The target is a PIN domain-containing protein from cyanobacteria (Cyanophyceae). Its site is a hydrophobic patch between helices, bordered by a loop and many charged side chains. The binder is a nanobody, numbered sequentially rather than by an antibody scheme.

Target: MKGLDTNVIVRFLVRDDESQWQQADRYINQALENHQTCLINNIVLCEVAWVLRSRYKIKRDQLITILETLLNTNIFVFENSDDIAWAINQMKSGNADFSDYLIVRINQQAGCDETASFDVKLGQLSQVYRLGS

Starting nanobody: EVQVVESGGGLVQPGGSLRLSCAASGFTDLEVFGRVAWYRQAPGNQHERVAIIGALGGPKYPDSVKGRFTISRDNAKNTGYLQMNSLKSEDTAVYYCAREWYTSDSDEKYAYWGQGTQVTVSS

Predicted complex (target, then binder):
């Protein structure tokens, strides 16, 4: 199993730099041909989502589709696919960021009664206690 | 098996519009992230790339079609599109869709190609 850093996944997805796209494709395809998987951990996935939105101006619907496609791609392995799927589904009905939903989910699965947050968008979840200002 | 199928070609008057579709199926894991490219070939000419778009966007066009052609894609449907406006007689060609990537076995770019769709702009 190989680990992938944020920059590798971003070049693989964006394909705007021909040389770096080629290098990312070759590395991931070599892993596939050797019957190996590639880990995208929670930190990397959150960074990828942020980079795509903030630097590449990817719209929310496109970001949801890309995250779902990654989740359903067999060579990619995640820390917990059910947590990722849950966070993506929340993005479809709410307005908070992917990483915010993933934080709430991870905290809940760890046994937290609630997640405290200042974020109005996140405060709509029953698992979240919104802090007032 | 991987299939790429173009549709939406036809006969149109100068100044008219057509929308081409490029449906793909049977992808392995990584081909779903492939770049969508549209090429055209008129009789006696070499292939000309008229649009490309990455999985996340970033469309690019040659000067010959810039401002008239728009490439897009719907990743959920594995389908690419080429909107062609203000068509001219010189746009008459067979239009091919390609899905492009690099493999571990080659320094060359690989593509799955469709069989093409004819676009005819009456002069």
């Amino acid at each position: 199993m190989k680990g992938l850093d944020t920059n590798v996944i971003v070049r693989f997805l964006v394909r705007d730099d021909e040389s770096q796209w080629q290098q990312a494709d070759r590395y991931i395809n070599q892993a596939l041909e050797n019957h190996q998987t590639c880990l995208i951990n929670n930190i990397v996935l959150c960074e990828v989502a942020w980079v795509l939105r903030s630097r590449y101006k990817i719209k929310r619907d496109q970001l949801i589709t890309i995250l779902e496609t990654l989740l359903n791609t067999n060579i990619f392995v995640f820390e917990n696919s059910d947590d990722i799927a849950w966070a993506i589904n929340q993005m479809k009905s709410g307005n908070a960021d992917f990483s915010d939903y993933l934080i709430v989910r991870i905290n809940q699965q760890a046994g937290c009664d609630e997640t405290a947050s200042f974020d109005v968008k996140l405060g709509q979840l029953s698992q979240v206690y919104r802090l007032g200002s | 098996e991987v299939q790429v199928v173009e549709s939406g070609g036809g006969l149109v008057q100068p100044g008219g519009s057509l929308r081409l579709s490029c449906a793909a199926s049977g992808f392995t894991d990584l081909e779903v992230f492939g770049r969508v490219a549209w090429y055209r070939q008129a009789p006696g000419n070499q292939h000309e790339r008229v649009a490309i778009i990455g999985a996340l966007g970033g469309p690019k066009y040659p000067d010959s079609v810039k401002g008239r052609f728009t490439i897009s894609r719907d990743n959920a449907k594995n389908t690419g599109y080429l909107q062609m406006n203000s068509l001219k007689s010189e746009d008459t060609a067979v239009y091919y869709c390609a899905r492009e990537w690099y493999t571990s076995d080659s320094d060359e770019k690989y593509a799955y190609w469709g069989q093409g769709t004819q676009v005819t702009v009456s002069s």

At the start, the nanobody's Leu30 and Phe33 in CDR1 rest against target Phe12 and Phe76. CDR2 meets target Leu13 and Val14, and CDR3 follows the target helix from Glu18 to Glu33. All structures and effects here come from comparing computed models of the interface, not from measurements.

The first variant has valine in place of Leu56 in CDR2 and histidine in place of Ser104 in CDR3. Predicted binding is stronger, and both are kept. Val56 still touches target Leu52 and Ile66, adds Ile58 and forms a backbone hydrogen bond with Leu13, so the shorter side chain may let the backbones pair. His104 lies against target Gln30 and Glu33.

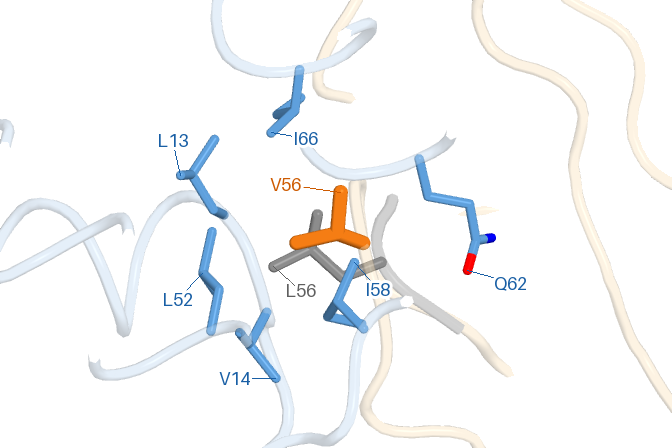
Valine (orange) in place of Leu56 (gray), with target residues in blue, including Leu13, Leu52, Ile58 and Ile66. Dashes in these pictures mark polar contacts in a single prediction; a bond that most other predictions lack is treated as absent in the text.

Serine in place of Arg35, tyrosine in place of Ala55 and methionine in place of Tyr102 give a predicted gain and are carried forward. Ser35 in CDR1 hydrogen-bonds to target Arg15, where two arginines previously met. Tyr55 in CDR2 reaches target Ile66 and Thr69, while Met102 in CDR3 stays on target Trp21 and Gln22. Together these apparently outweigh the lost bonds to target Glu18.

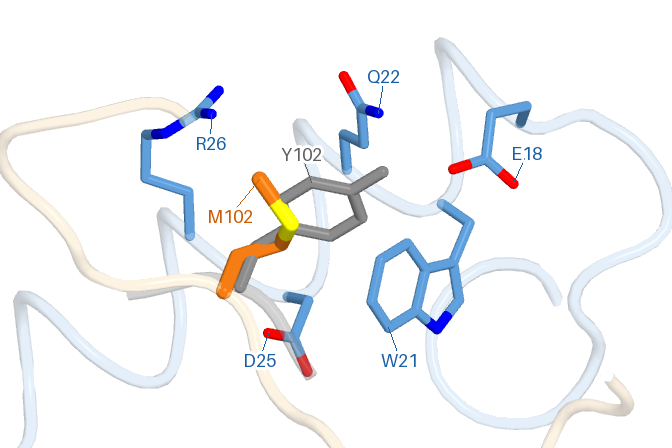
Methionine in place of Tyr102, near target Glu18, Trp21, Gln22 and Asp25.

With tyrosine in place of Leu30, predicted binding is essentially unchanged, so leucine stays. The ring keeps most of the hydrophobic contacts and hydrogen-bonds to target Asp25 but leaves Phe76, which looks like an even trade.

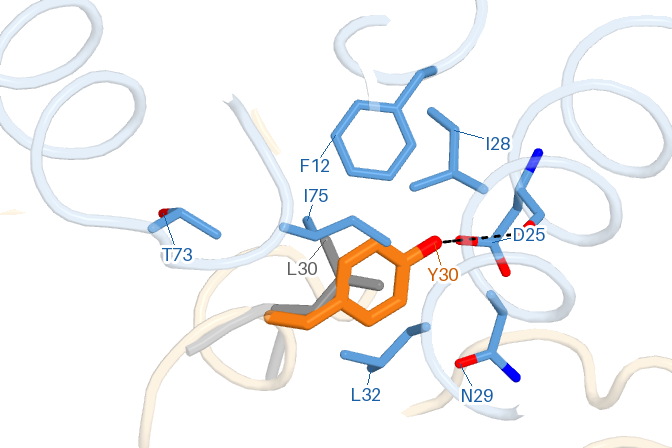
Tyrosine in place of Leu30, among target Phe12, Asp25, Ile28 and Leu32.

Serine in place of Asp29, with tryptophan in place of both Gly57 and Gly58, weakens predicted binding. Ser29 loses the hydrogen bond to the backbone of target Asn74, and Trp57 loses the backbone pairing with target Arg15. Trp58 gains contact with target Val14, Asp16 and Tyr56, seemingly too little to compensate.

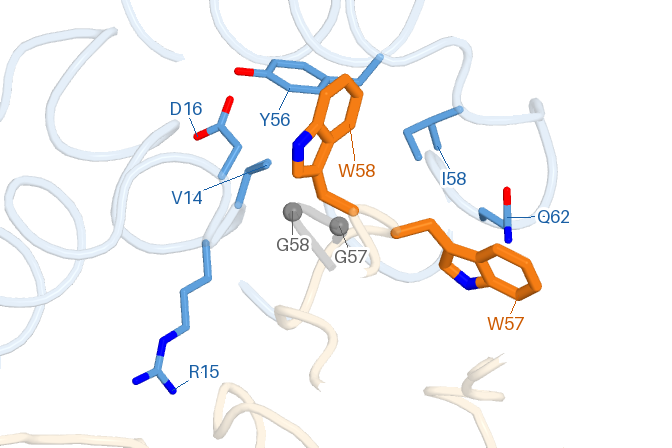
Tryptophans in place of Gly57 and Gly58, beside target Val14, Arg15, Asp16 and Tyr56.

Methionine in place of Leu30 and leucine in place of Gly57 bring a predicted loss. Met30 exchanges target Ile28, Asn29 and Phe76 for Thr73 and Ile75. Leu57 preserves the backbone bond to target Arg15, but neighbouring Val56 comes off target Leu52. Either rearrangement could be responsible.

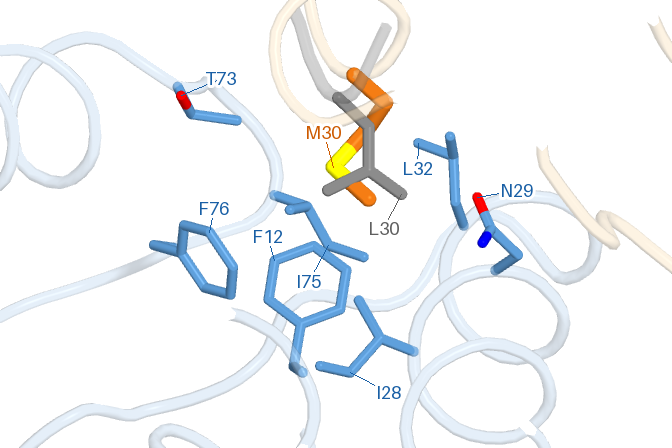
Methionine in place of Leu30, with target Phe12, Ile28, Ile75 and Phe76.

Next come histidine in place of Asp29, alanine in place of Val32 and asparagine in place of Tyr55. Predicted binding is much weaker. The complex cannot be modelled reliably, so there are no new contacts to explain why. The old residues touch target Asn74, Thr69, Ile66 and Leu13.

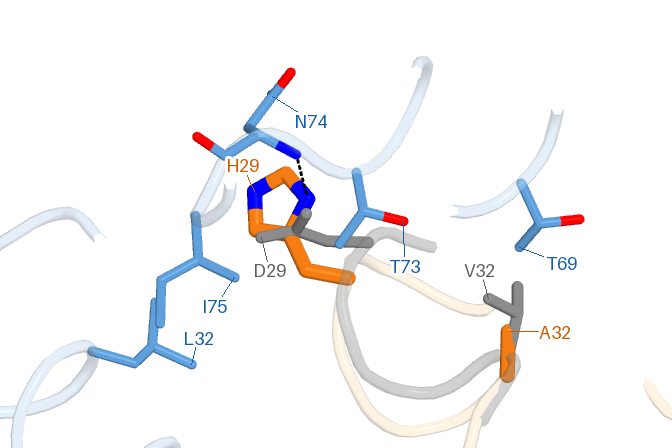
Histidine in place of Asp29 and alanine in place of Val32, with target Thr69, Thr73 and Asn74.

Arginine in place of both Glu31 and Val32, plus serine in place of His104, strengthens predicted binding, making this the best design so far. In CDR1, Arg31 hydrogen-bonds to target Asn29, whereas glutamate had no lasting partner. Arg32 stays on target Thr69 and bonds to Thr73 and the Asn72 backbone. Ser104 makes the same contacts as histidine, which suggests, without proving, that the long hydrogen-bond donors matter most.

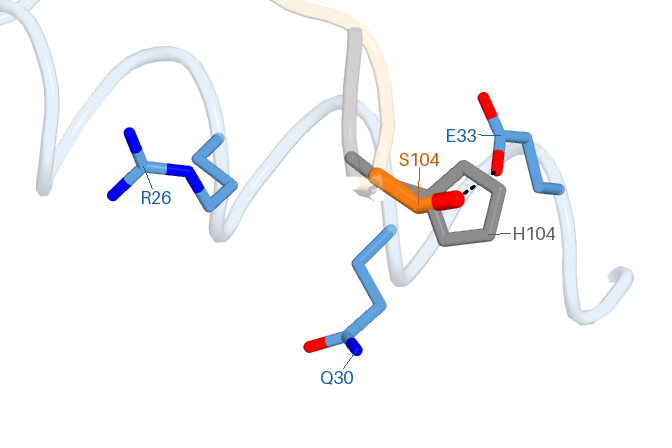
Serine in place of His104, near target Arg26, Gln30 and Glu33.

A variant with glutamate in place of Arg31, phenylalanine in place of Val56 and glycine in place of Ser104 shows a large predicted loss. Glu31 gives up the bond to target Asn29, and Gly104 has only a backbone bond to target Glu33. Phe56 reaches target Tyr56 but leaves Leu52, and the nanobody's Gly57 unpairs from target Arg15, perhaps because the ring displaces CDR2.

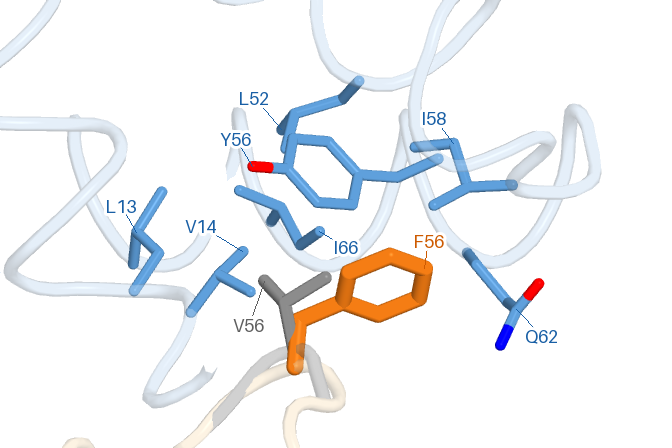
Phenylalanine in place of Val56, among target Leu13, Leu52, Tyr56 and Ile66.

With asparagine in place of Phe33, histidine in place of Gly58 and tyrosine in place of Met102, predicted binding falls sharply. No trustworthy arrangement of the two proteins emerges. Phe33 normally nestles among target Phe12, Leu13, Leu70 and Phe76, so a small polar residue there is a plausible cause, though it is not tested alone.

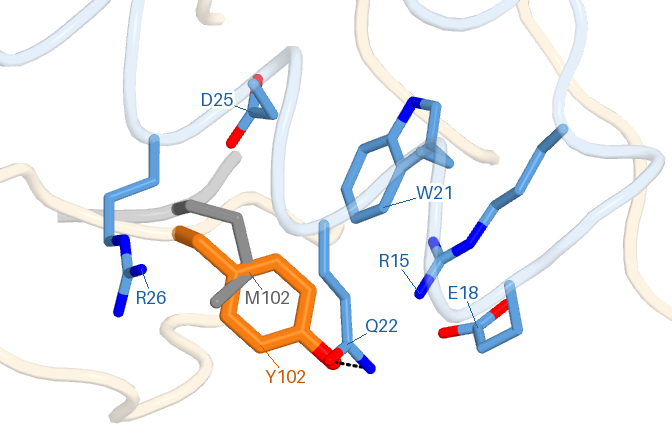
Tyrosine in place of Met102, with target Glu18, Trp21, Gln22 and Asp25.

Threonine in place of Asp29 and glycine in place of Ser104 make predicted binding weaker. Thr29 loses target Asn74 and only grazes Thr73, while Gly104 lacks the hydroxyl that suited target Glu33. The nanobody's Arg32 also loses its hydrogen bonds, so the effect spreads beyond the replaced residues.

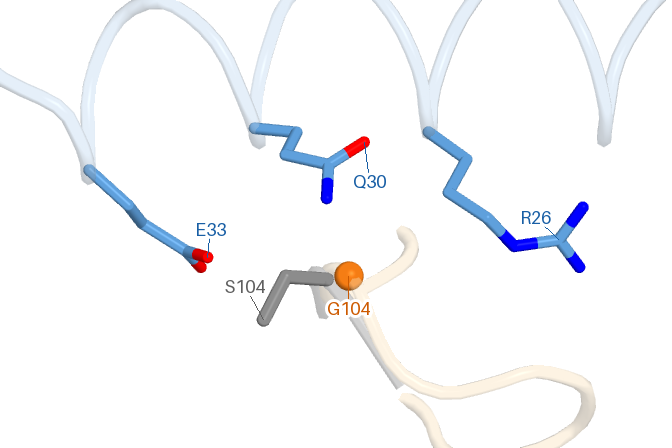
Glycine in place of Ser104, beside target Arg26, Gln30 and Glu33.

Alanine in place of Pro59 makes no appreciable difference to predicted binding, and proline is retained. Neither residue at this CDR2 position consistently touches the target.

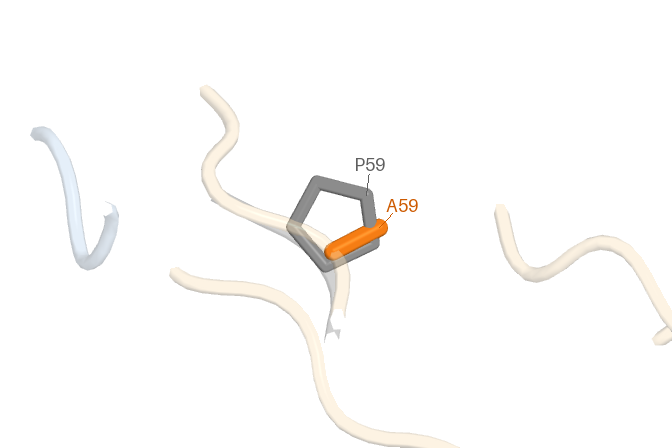
Alanine in place of Pro59, with no target residue near enough to show.

Tyrosine in place of Gly54 and tryptophan in place of Asp105 produce a large predicted loss. Both add contacts, Tyr54 with target Arg15 and Trp105 with target Glu33. Over in CDR1, however, Arg31 and Arg32 lose their bonds to target Asn29 and Thr73. Extra bulk in the other loops may keep CDR1 from seating.

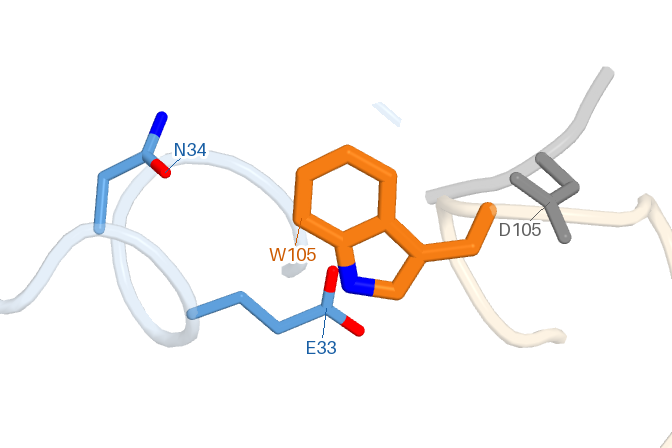
Tryptophan in place of Asp105, next to target Glu33 and Asn34.

Pairing tryptophan in place of Gly57 with aspartate in place of Ser104 leaves predicted binding far weaker. Trp57 leans on target Val14 and Arg15 without the backbone bond, and the nanobody's Val56 loses target Leu52. Asp104 turns a hydrogen bond with target Glu33 into a probably repulsive meeting of negative charges.

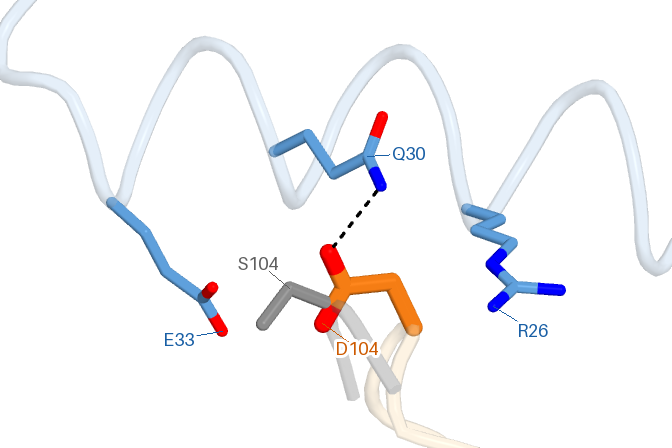
Aspartate in place of Ser104, near target Arg26, Gln30 and Glu33.

Proline in place of Lys109 in CDR3 yields a predicted gain and joins the best design so far. Lysine held a positive charge near target Arg15, whereas proline sits against target Trp21. The nanobody's Met102 also gains a backbone bond to target Asn29. This lone replacement probably helps by relieving repulsion while adding nonpolar contact.

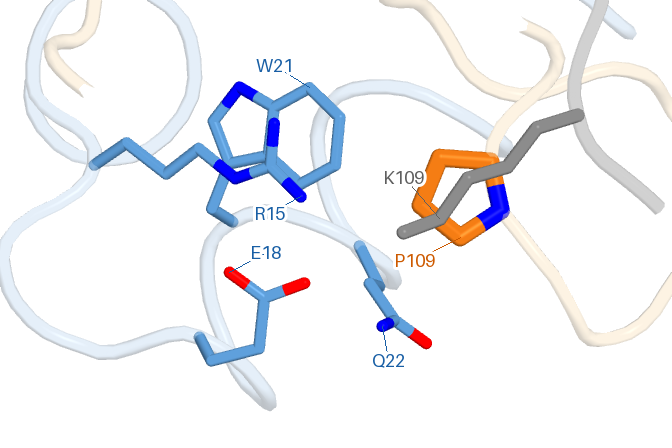
Proline in place of Lys109, with target Arg15, Glu18, Trp21 and Gln22.

Glutamate in place of Gly57 and leucine in place of Gly58 lower predicted binding. Leu58 finds target Val14 and Tyr56, but Glu57 only brushes target Gln62 and no longer pairs with Arg15. Added side-chain contact again seems a poor exchange for the backbone bond.

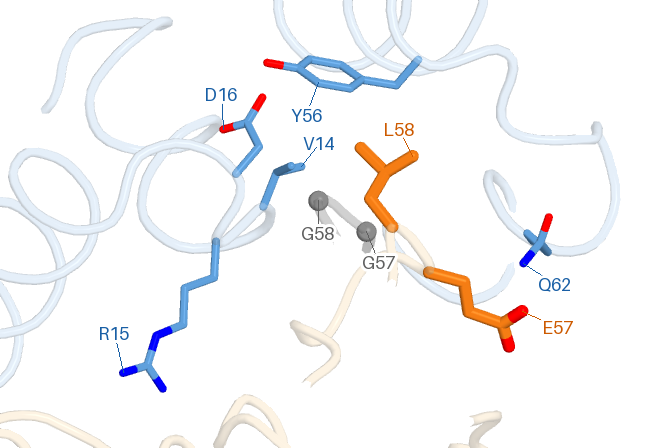
Glutamate in place of Gly57 and leucine in place of Gly58, near target Val14, Arg15, Tyr56 and Gln62.

With glutamine in place of Asp29 and lysine in place of Met102, the result is a predicted loss. Gln29 keeps the bond to target Asn74, and Lys102 still lies on target Trp21 but loses the backbone bond to Asn29. Elsewhere in CDR3, Glu100 loses its salt bridge with target Arg15 and Ser104 its bond to target Glu33, suggesting that this loop is disturbed.

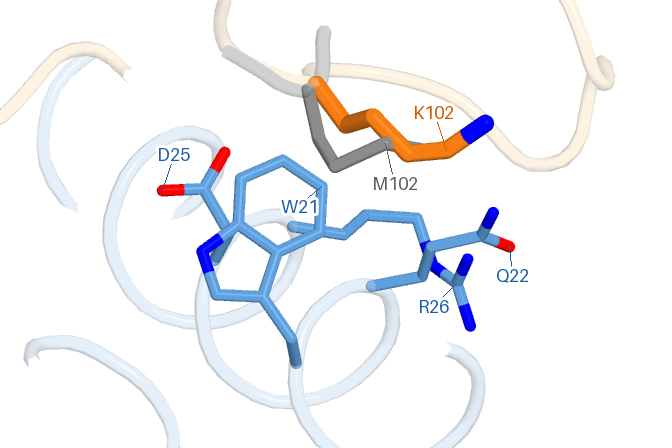
Lysine in place of Met102, beside target Trp21, Gln22, Asp25 and Arg26.

Isoleucine in place of Leu30 and arginine in place of Ile52 weaken predicted binding greatly. The nanobody shifts on the target, and Ile30 touches target Leu13 instead of the patch around Phe12. In CDR2, Ile52 rested on target Arg15, while Arg52 finds no stable partner. Charge repulsion or isoleucine's different branching could contribute.

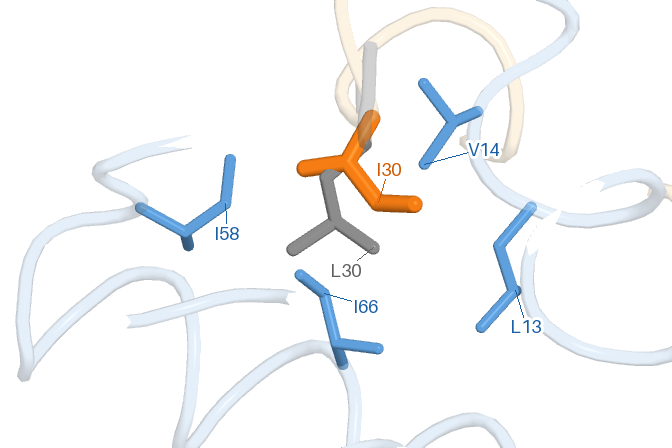
Isoleucine in place of Leu30, with the earlier nanobody overlaid on the new pose, near target Leu13, Val14, Ile58 and Ile66.

The best design overall is the variant that introduces Pro109. It differs from the start by Arg31, Arg32, Ser35, Tyr55, Val56, Met102 and Pro109. Its predicted binding is much stronger than the starting nanobody's, and its interface is modelled with confidence.

Final nanobody: EVQVVESGGGLVQPGGSLRLSCAASGFTDLRRFGSVAWYRQAPGNQHERVAIIGYVGGPKYPDSVKGRFTISRDNAKNTGYLQMNSLKSEDTAVYYCAREWMTSDSDEPYAYWGQGTQVTVSS

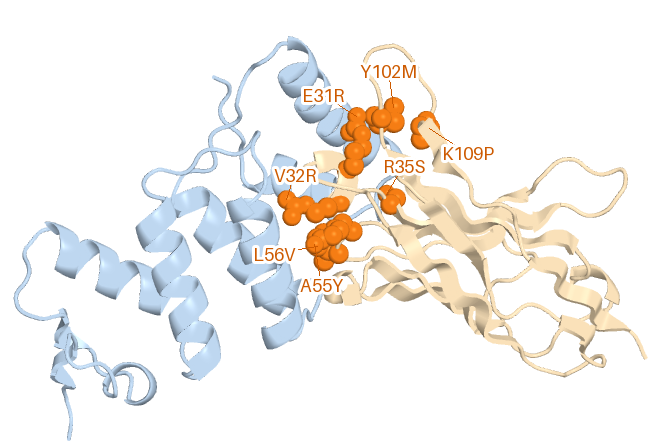
The final complex, with the target pale blue, the nanobody pale orange and side chains that differ from the start as orange spheres.

For this target, the predictions favor a hydrophobic centre: Leu30 and Phe33 against target Phe12 and Phe76, and a compact Val56 against target Leu52 and Ile66. Tyrosine is tolerated at position 30. They also favor a CDR2 that pairs its backbone with target Leu13 and Arg15, and nonpolar Met102 and Pro109 on target Trp21.

Around that centre, they favor hydrogen-bonding side chains: Asp29 for target Asn74, Arg31 for target Asn29, Arg32 for target Asn72 and Thr73, Tyr55 for target Thr69, and serine or histidine at 104 for target Glu33. The nanobody's Ser35 and Glu100 complement target Arg15.

The predictions argue against larger residues at the nanobody's glycines 54, 57 and 58, replacing Asp29 or Phe33, glycine or aspartate at 104, and positive charge at 52, 102 or 109. Most of these preferences come from combined replacements, so they are less certain than the predicted benefit of proline at 109.